A phenylalanine on one helix of the target, a bacterial PqqD family protein, lay at the centre of a hydrophobic patch, with a strand and several acidic residues nearby. The binder was a nanobody.

Target sequence: MTYLQQRQDCVTRQIGDETIIVPVRSHVADLEAIYTLNELGSLIWKLLDGHTNTHQIAATLCESYDVMYSEALQDVHAFLNALEAAGLIVHPTAQGA

Starting nanobody: QVQLQESGGGLVQAGGSLRLSCAASERLFRTSSMGWFRQAPGREREFLAQISISGKKTYYAESVKDRTTISRDNAKNTVYLEMNNLNADDTGIYFCAADKRMLRIIGEPYDYWGQGTQVTVSS

Folding the sequences together gives this model.
């Protein structure tokens, strides 16, 4: 069971159904990339509160969009991996696993 | 297998209209924003229009906004571009594109591209 949380030092703005994310570093202002989330990414981003696992996220996508659960779960994993690689999410401190 | 296939190009008279179609595979279509681009000879590829996954939001380049419509038909896995009042500057190769990625860096190109269809506007 995997729980993920938005990095708190990002500036975000929702424009229509999409989201713009501007990462801000605490030590040095730099020329980090500016990110955009599409319609589905924006929905998932709002669910990343440290208390929602990937299966719950995939189920939510199936309620809102015409997608199969197995495809949704696969897409959620790929998206979360991309967010992690971009440094936009954190793992909450694990409770002994 | 071909993921995106444009059709509907060809010779069009100035002042006329075009309607382009882009057939996409079902798996790509269901979760992608769809877009149209064009490239005139000797120029960079230019964004024309984008339609959201749900079809509820459309975006247009300002230069063509007043005469262009993008739409999608989920039953046929097809996105369309209609453009009216054509002129010689509209001559070029028109590309269908799809972006399945939920996270992008602003300015990144789309993931999937068709081969393009030639549109030639005659006087």
């Amino acid at each position: 069971m995997t729980y993920l949380q938005q990095r708190q030092d990002c500036v975000t703005r929702q424009i229509g159904d999409e989201t713009i994310i501007v990462p801000v570093r605490s030590h040095v202002a730099d020329l980090e990339a500016i990110y955009t989330l599409n319609e589905l990414g924006s929905l998932i981003w709002k669910l990343l509160d440290g208390h929602t696992n990937t299966h719950q996220i995939a189920a939510t996508l199936c309620e809102s969009y015409d997608v199969m659960y197995s495809e949704a779960l696969q897409d959620v994993h790929a998206f979360l991996n991309a967010l992690e690689a971009a440094g936009l999410i954190v793992h909450p401190t694990a409770q002994g696993a | 297998q071909v993921q995106l296939q444009e059709s509907g190009g060809g010779l069009v008279q100035a002042g006329g209209s075009l309607r382009l179609s882009c057939a996409a595979s079902e798996r790509l279509f269901r979760t992608s924003s769809m877009g149209w681009f064009r490239q005139a000879p000797g120029r960079e590829r230019e964004f024309l229009a984008q339609i959201s996954i749900s079809g509820k939001k459309t975006y247009y380049a300002e230069s063509v906004k007043d005469r262009t419509t993008i739409s999608r038909d989920n039953a046929k896995n097809t996105v369309y571009l209609e453009m009216n009042n054509l002129n010689a500057d509209d001559t070029g190769i028109y590309f269908c594109a799809a972006d399945k990625r939920m996270l992008r860096i602003i300015g990144e190109p789309y993931d999937y591209w068709g081969q393009g269809t030639q549109v030639t506007v005659s006087s």

All structures and outcomes here were computed, and none reflects a measured affinity. Numbering is sequential along each chain and follows no antibody scheme.

At the start, the nanobody's third binding loop, CDR3, set Met102 and Leu103 against that phenylalanine, Phe79, and paired its backbone with target Ile34, Thr36 and Asn38. CDR2 hydrogen-bonded to target Glu39, and CDR1 touched target Leu40. Each candidate was built on and compared with the reference, the best design so far.

## Candidate 1: position 53

Swapping isoleucine 53 to valine in CDR2 scored about level with the starting design, which remained the reference. The smaller residue kept the backbone hydrogen bond to target Glu39 and the contact with Leu40, and also met Tyr65. New hydrogen bonds elsewhere, to target Asp17, Glu18 and Glu39, brought no clear advantage.

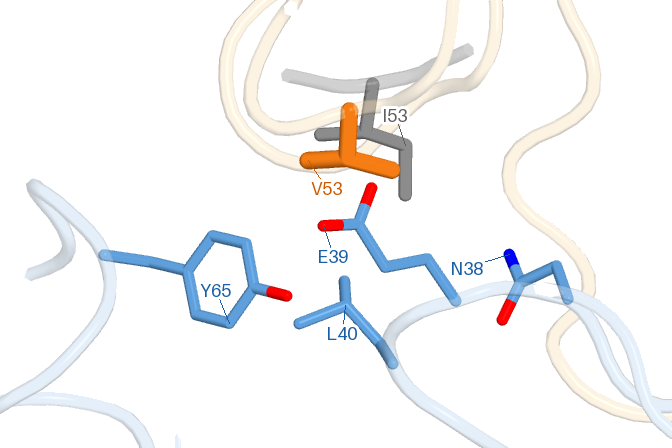
Isoleucine 53 to valine near target Glu39, Leu40 and Tyr65, with the old side chain gray, the new one orange and target residues blue. Each close-up shows one of several predicted models, with close polar atoms joined by dashes; a bond that most other predictions lack is treated as absent in the text.

## Candidate 2: positions 101 and 103

Changing arginine 101 to lysine and leucine 103 to phenylalanine in CDR3 was disfavored by the calculation. Lys101 preserved the backbone bond to target Asn38. Phe103 kept leucine's partners and reached target Ala86 and Leu88, while binder Ile105 lost target Ala33. The bulky ring may have shifted the loop, though neither swap was tested alone.

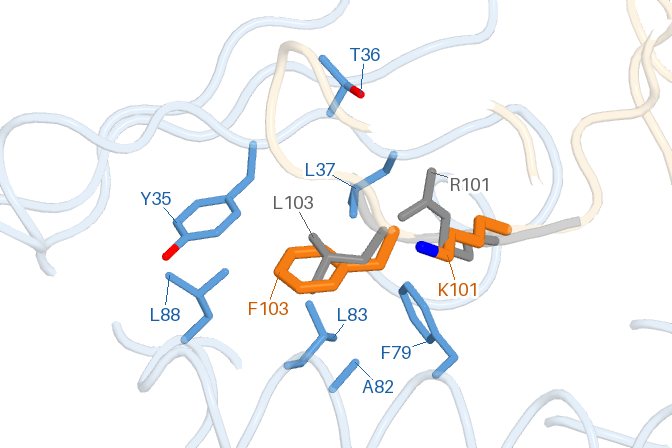
Arginine 101 to lysine and leucine 103 to phenylalanine, with target Tyr35, Phe79 and Leu88.

## Candidate 3: position 102

With the swap of methionine 102 to leucine, the nanobody was predicted to bind more weakly. Methionine had lain against target Asn38, Leu40, Gly41, Ile44, Asp75 and Phe79. Leucine missed Ile44 and Asp75, and binder Lys100 lost its salt bridge to that aspartate. A shorter, branched chain apparently could not reach as deeply into this pocket.

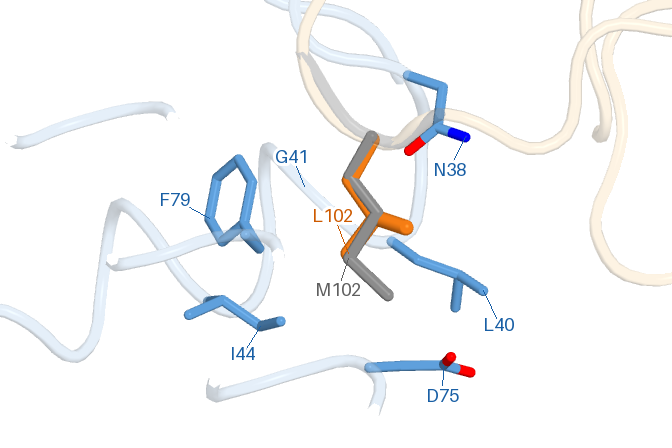
Methionine 102 to leucine among target Ile44, Asp75 and Phe79.

## Candidate 4: position 102

Swapping methionine 102 to threonine scored far below the reference. The complex could not be modelled reliably, leaving no new contacts to interpret. Threonine, short and polar, probably left much of methionine's pocket empty.

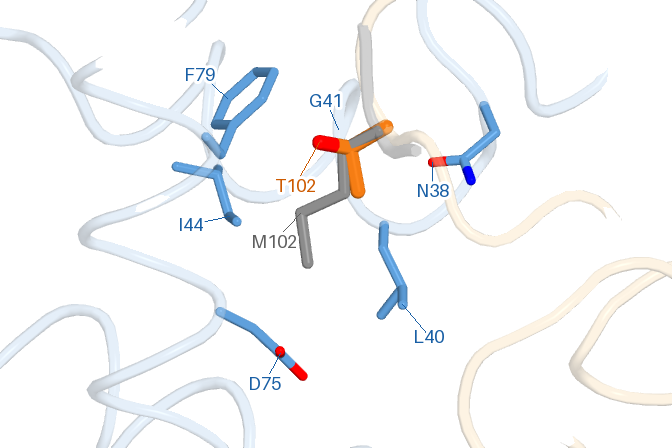
Methionine 102 to threonine, with target Leu40, Ile44 and Phe79.

## Candidate 5: positions 53 and 57

The CDR2 swaps of isoleucine 53 to serine and lysine 57 to tyrosine were together disfavored by the calculation. Ser53 gave up the backbone bond to target Glu39 and the nonpolar contact with Leu40. Tyr57 rested on target Gly16, which lysine had only grazed, and the bridge from binder Lys100 to target Asp75 disappeared. The losses at 53 were a plausible but unisolated cause.

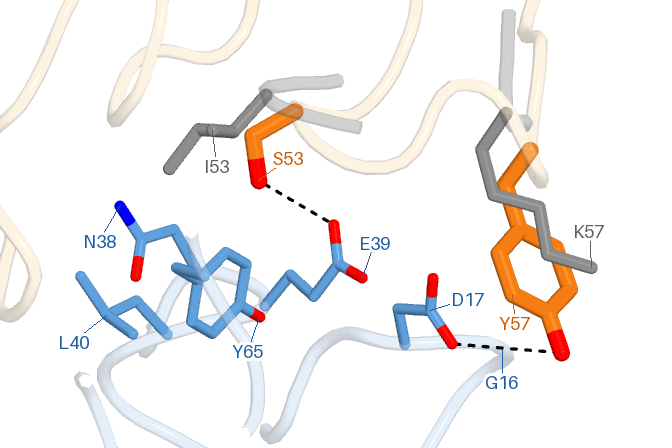
Isoleucine 53 to serine and lysine 57 to tyrosine, with target Gly16, Glu39 and Leu40.

## Candidate 6: positions 53 and 106

Changing isoleucine 53 to leucine and isoleucine 106 to methionine left predicted binding about the same. Both stayed hydrophobic and kept their contacts, adding target Tyr65 and Ile20 respectively. Binder Arg30 gained a salt bridge to target Glu71, but binder Thr31 and Lys100 lost their hold on target Leu40 and Asp75. Gains and losses may have cancelled, and neither swap was kept.

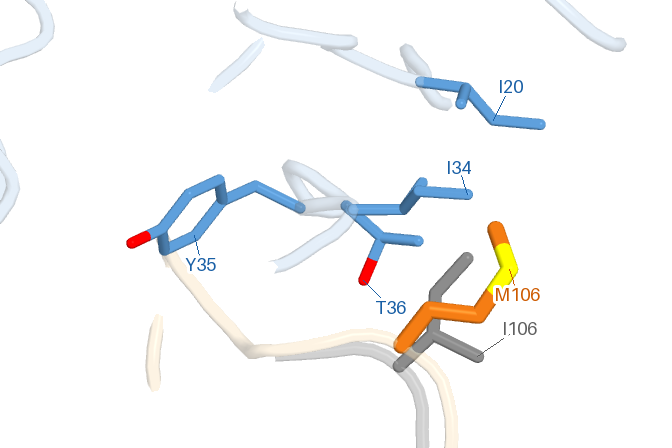
Isoleucine 106 to methionine beside target Ile20, Ile34 and Thr36.

## Candidate 7: positions 52 and 106

A candidate combining serine 52 to phenylalanine with isoleucine 106 to valine scored below the reference. Serine had brushed target Glu39; the ring instead leaned on target Glu18, and binder Ile53 lost its backbone bond to Glu39. The shorter Val106 held target Ile34 but no longer reached Thr36. Either loss could have mattered.

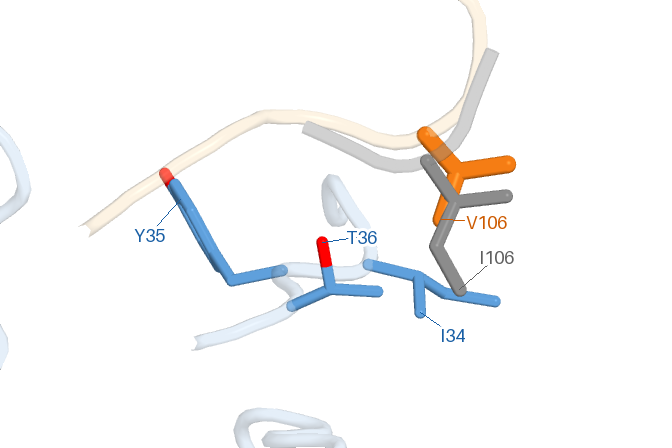
Isoleucine 106 to valine beside target Ile34 and Thr36.

## Candidate 8: positions 102 and 105

Swapping methionine 102 to glutamine and isoleucine 105 to leucine was strongly disfavored by the calculation. No trustworthy arrangement emerged, so it was unclear whether Leu105 kept isoleucine's contacts with target Ala33 and Tyr35. Glutamine approaches methionine in length, but burying its polar amide may have been costly.

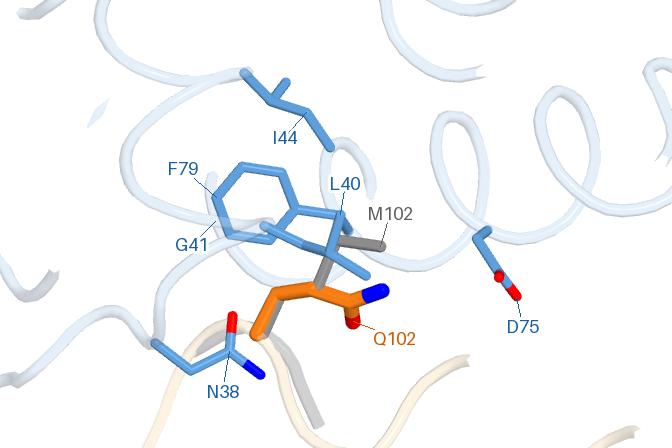
Methionine 102 to glutamine, with target Gly41, Ile44 and Phe79.

## Candidate 9: positions 54 and 102

After swaps of serine 54 to aspartate and methionine 102 to arginine, the nanobody was predicted to bind more weakly. Asp54 replaced hydrogen bonds to target Glu39 with a nearby like charge. Arg102 bridged to target Asp75 in place of binder Lys100, but missed target Ile44. That pairing, with new salt bridges to target Asp17 and Glu71, may have limited the damage.

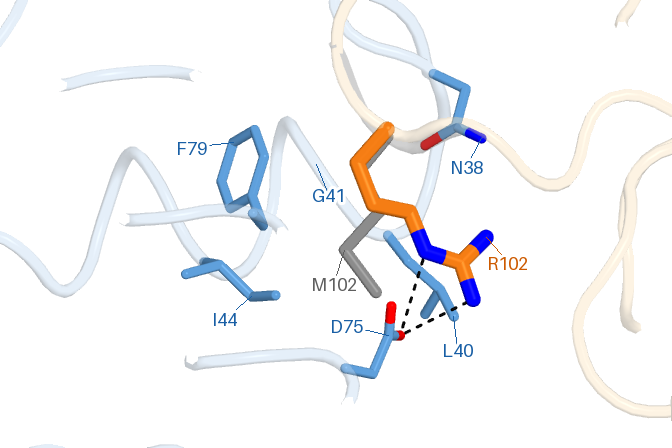
Methionine 102 to arginine among target Leu40, Asp75 and Phe79.

## Candidate 10: positions 56 and 57

Changing both lysine 56 and lysine 57 to arginine was favored by the calculation, and this candidate became the reference. Lys56 had lacked a steady partner, whereas Arg56 formed salt bridges with target Asp17 and Glu39. Position 57 still only skimmed target Gly16. Arginine's broad charged group at 56 was the likelier explanation, although the swaps came together.

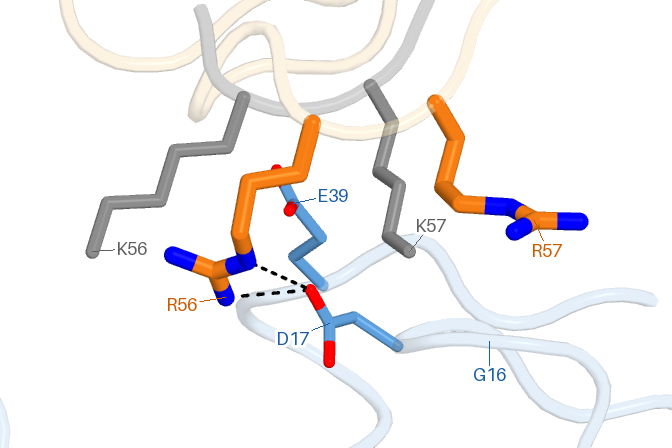
Lysines 56 and 57 to arginine, with target Gly16, Asp17 and Glu39.

## Candidate 11: positions 30 and 31

In CDR1, arginine 30 to isoleucine with threonine 31 to aspartate scored far below the new reference. Arg30 had made a salt bridge and a hydrogen bond with target Asp66, and Thr31 had touched target Leu40. Neither replacement found a lasting partner, and contacts with target Glu39 and Glu71 also fell away. A more negative loop probably suited this acidic surface poorly.

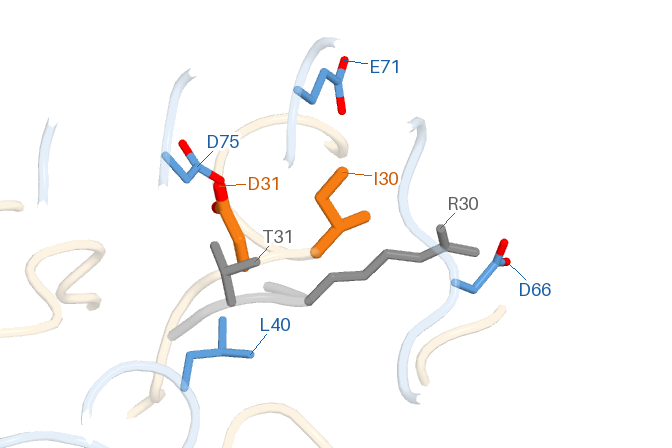
Arginine 30 to isoleucine and threonine 31 to aspartate, with target Leu40, Asp66 and Glu71.

## Candidate 12: positions 52 and 103

The candidate pairing serine 52 to phenylalanine with leucine 103 to isoleucine was predicted to bind far more weakly. Phe52 lay against target Asp17 and Glu18, and binder Arg56 lost its salt bridges. Ile103, branching nearer the backbone than leucine, missed target Ala82 and Leu83. Disturbance in both loops may have contributed.

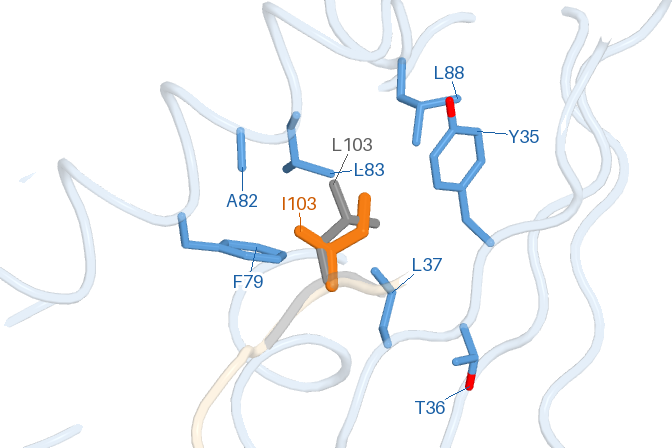
Leucine 103 to isoleucine near target Phe79, Ala82 and Leu83.

## Candidate 13: positions 100 and 104

Swapping lysine 100 to arginine and arginine 104 to lysine scored above the reference, and both swaps were carried forward. In the outgoing reference, Lys100 had merely grazed target Asn38; Arg100 formed a salt bridge with target Asp75. Lys104 kept the backbone pairing with target Thr36. The contacts pointed to arginine's longer reach at 100, without isolating it.

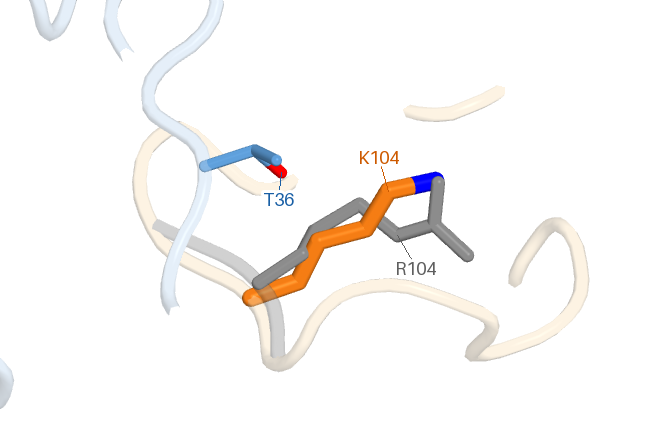
Arginine 104 to lysine beside target Thr36.

## Candidate 14: position 52

With the single swap of serine 52 to threonine, the nanobody was predicted to bind more tightly and became the reference. Serine's faint contact with target Glu39 gave way to a hydrogen bond. The added methyl group may have oriented the hydroxyl without phenylalanine's bulk.

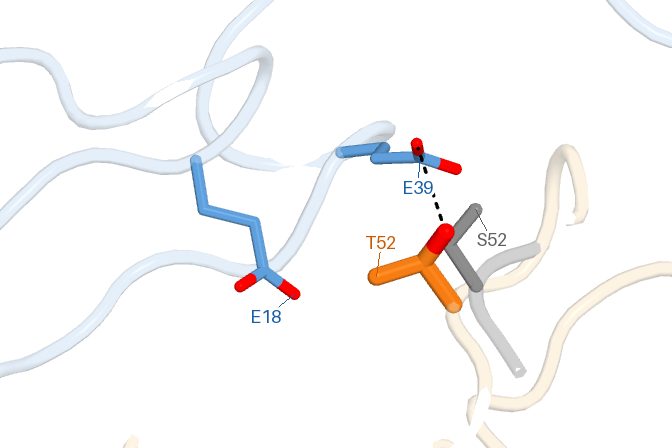
Serine 52 to threonine near target Glu18 and Glu39.

## Candidate 15: position 106

Changing isoleucine 106 to leucine scored about even with the reference and was not kept. Both isomers paired with the backbone of target Ile34 and rested against Ile34 and Thr36, suggesting that branching mattered little here.

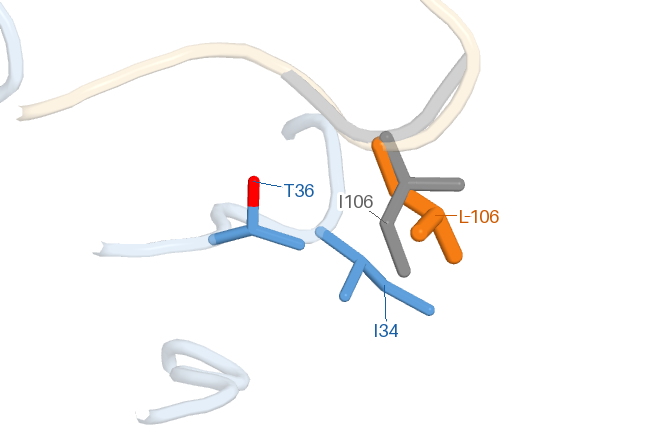
Isoleucine 106 to leucine beside target Ile34 and Thr36.

## Candidate 16: positions 33 and 106

Serine 33 to aspartate in CDR1, together with isoleucine 106 to leucine, was neither favored nor disfavored, so the reference stood. Leu106 again preserved its contacts. Asp33 put a like charge near target Glu18, which serine had scarcely met. Binder Thr52 and Tyr59 gained contacts while Ile53 and Arg57 lost some, leaving it unclear why the charge was tolerated.

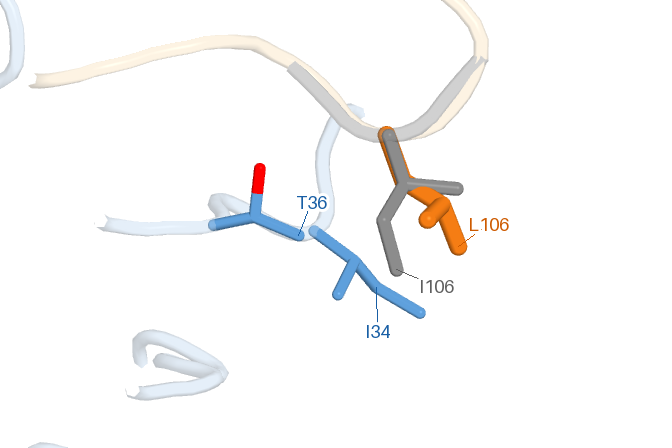
Isoleucine 106 to leucine, with target Ile34 and Thr36.

## The resulting design

Candidate 14 was the best overall and scored far above the start. It carried Thr52, Arg56, Arg57, Arg100 and Lys104.

Final nanobody: QVQLQESGGGLVQAGGSLRLSCAASERLFRTSSMGWFRQAPGREREFLAQITISGRRTYYAESVKDRTTISRDNAKNTVYLEMNNLNADDTGIYFCAADRRMLKIIGEPYDYWGQGTQVTVSS

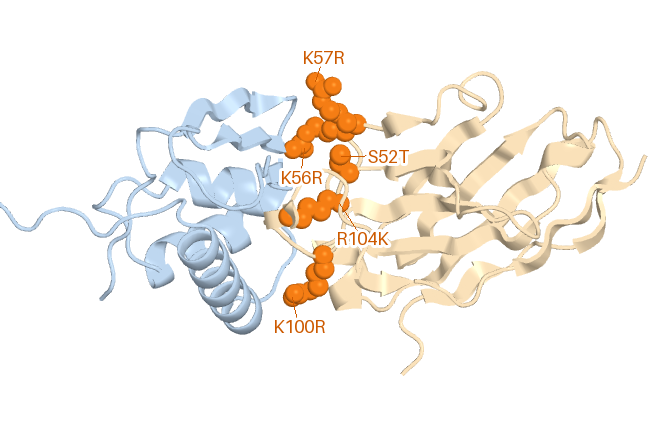
The final complex, with the target pale blue, the binder pale orange and side chains that differ from the start as orange spheres.

The predictions favored a CDR3 that paired its backbone with the target's strand and placed methionine at 102 and leucine at 103 against target Phe79. Binder positions 53 and 106 accepted several medium-sized nonpolar side chains. Around this core, the preferred design offered small hydroxyl groups at 52 and 54 to target Glu39, and arginines at 27, 30, 56 and 100 to target Glu71, Asp66, Asp17 and Asp75 respectively.

The clearest thing to avoid was replacing binder Met102. On the less direct evidence of paired swaps, the predictions also argued against phenylalanine at 52, serine at 53, aspartate at 54, reshaping Leu103, and making positions 30 and 31 more negative.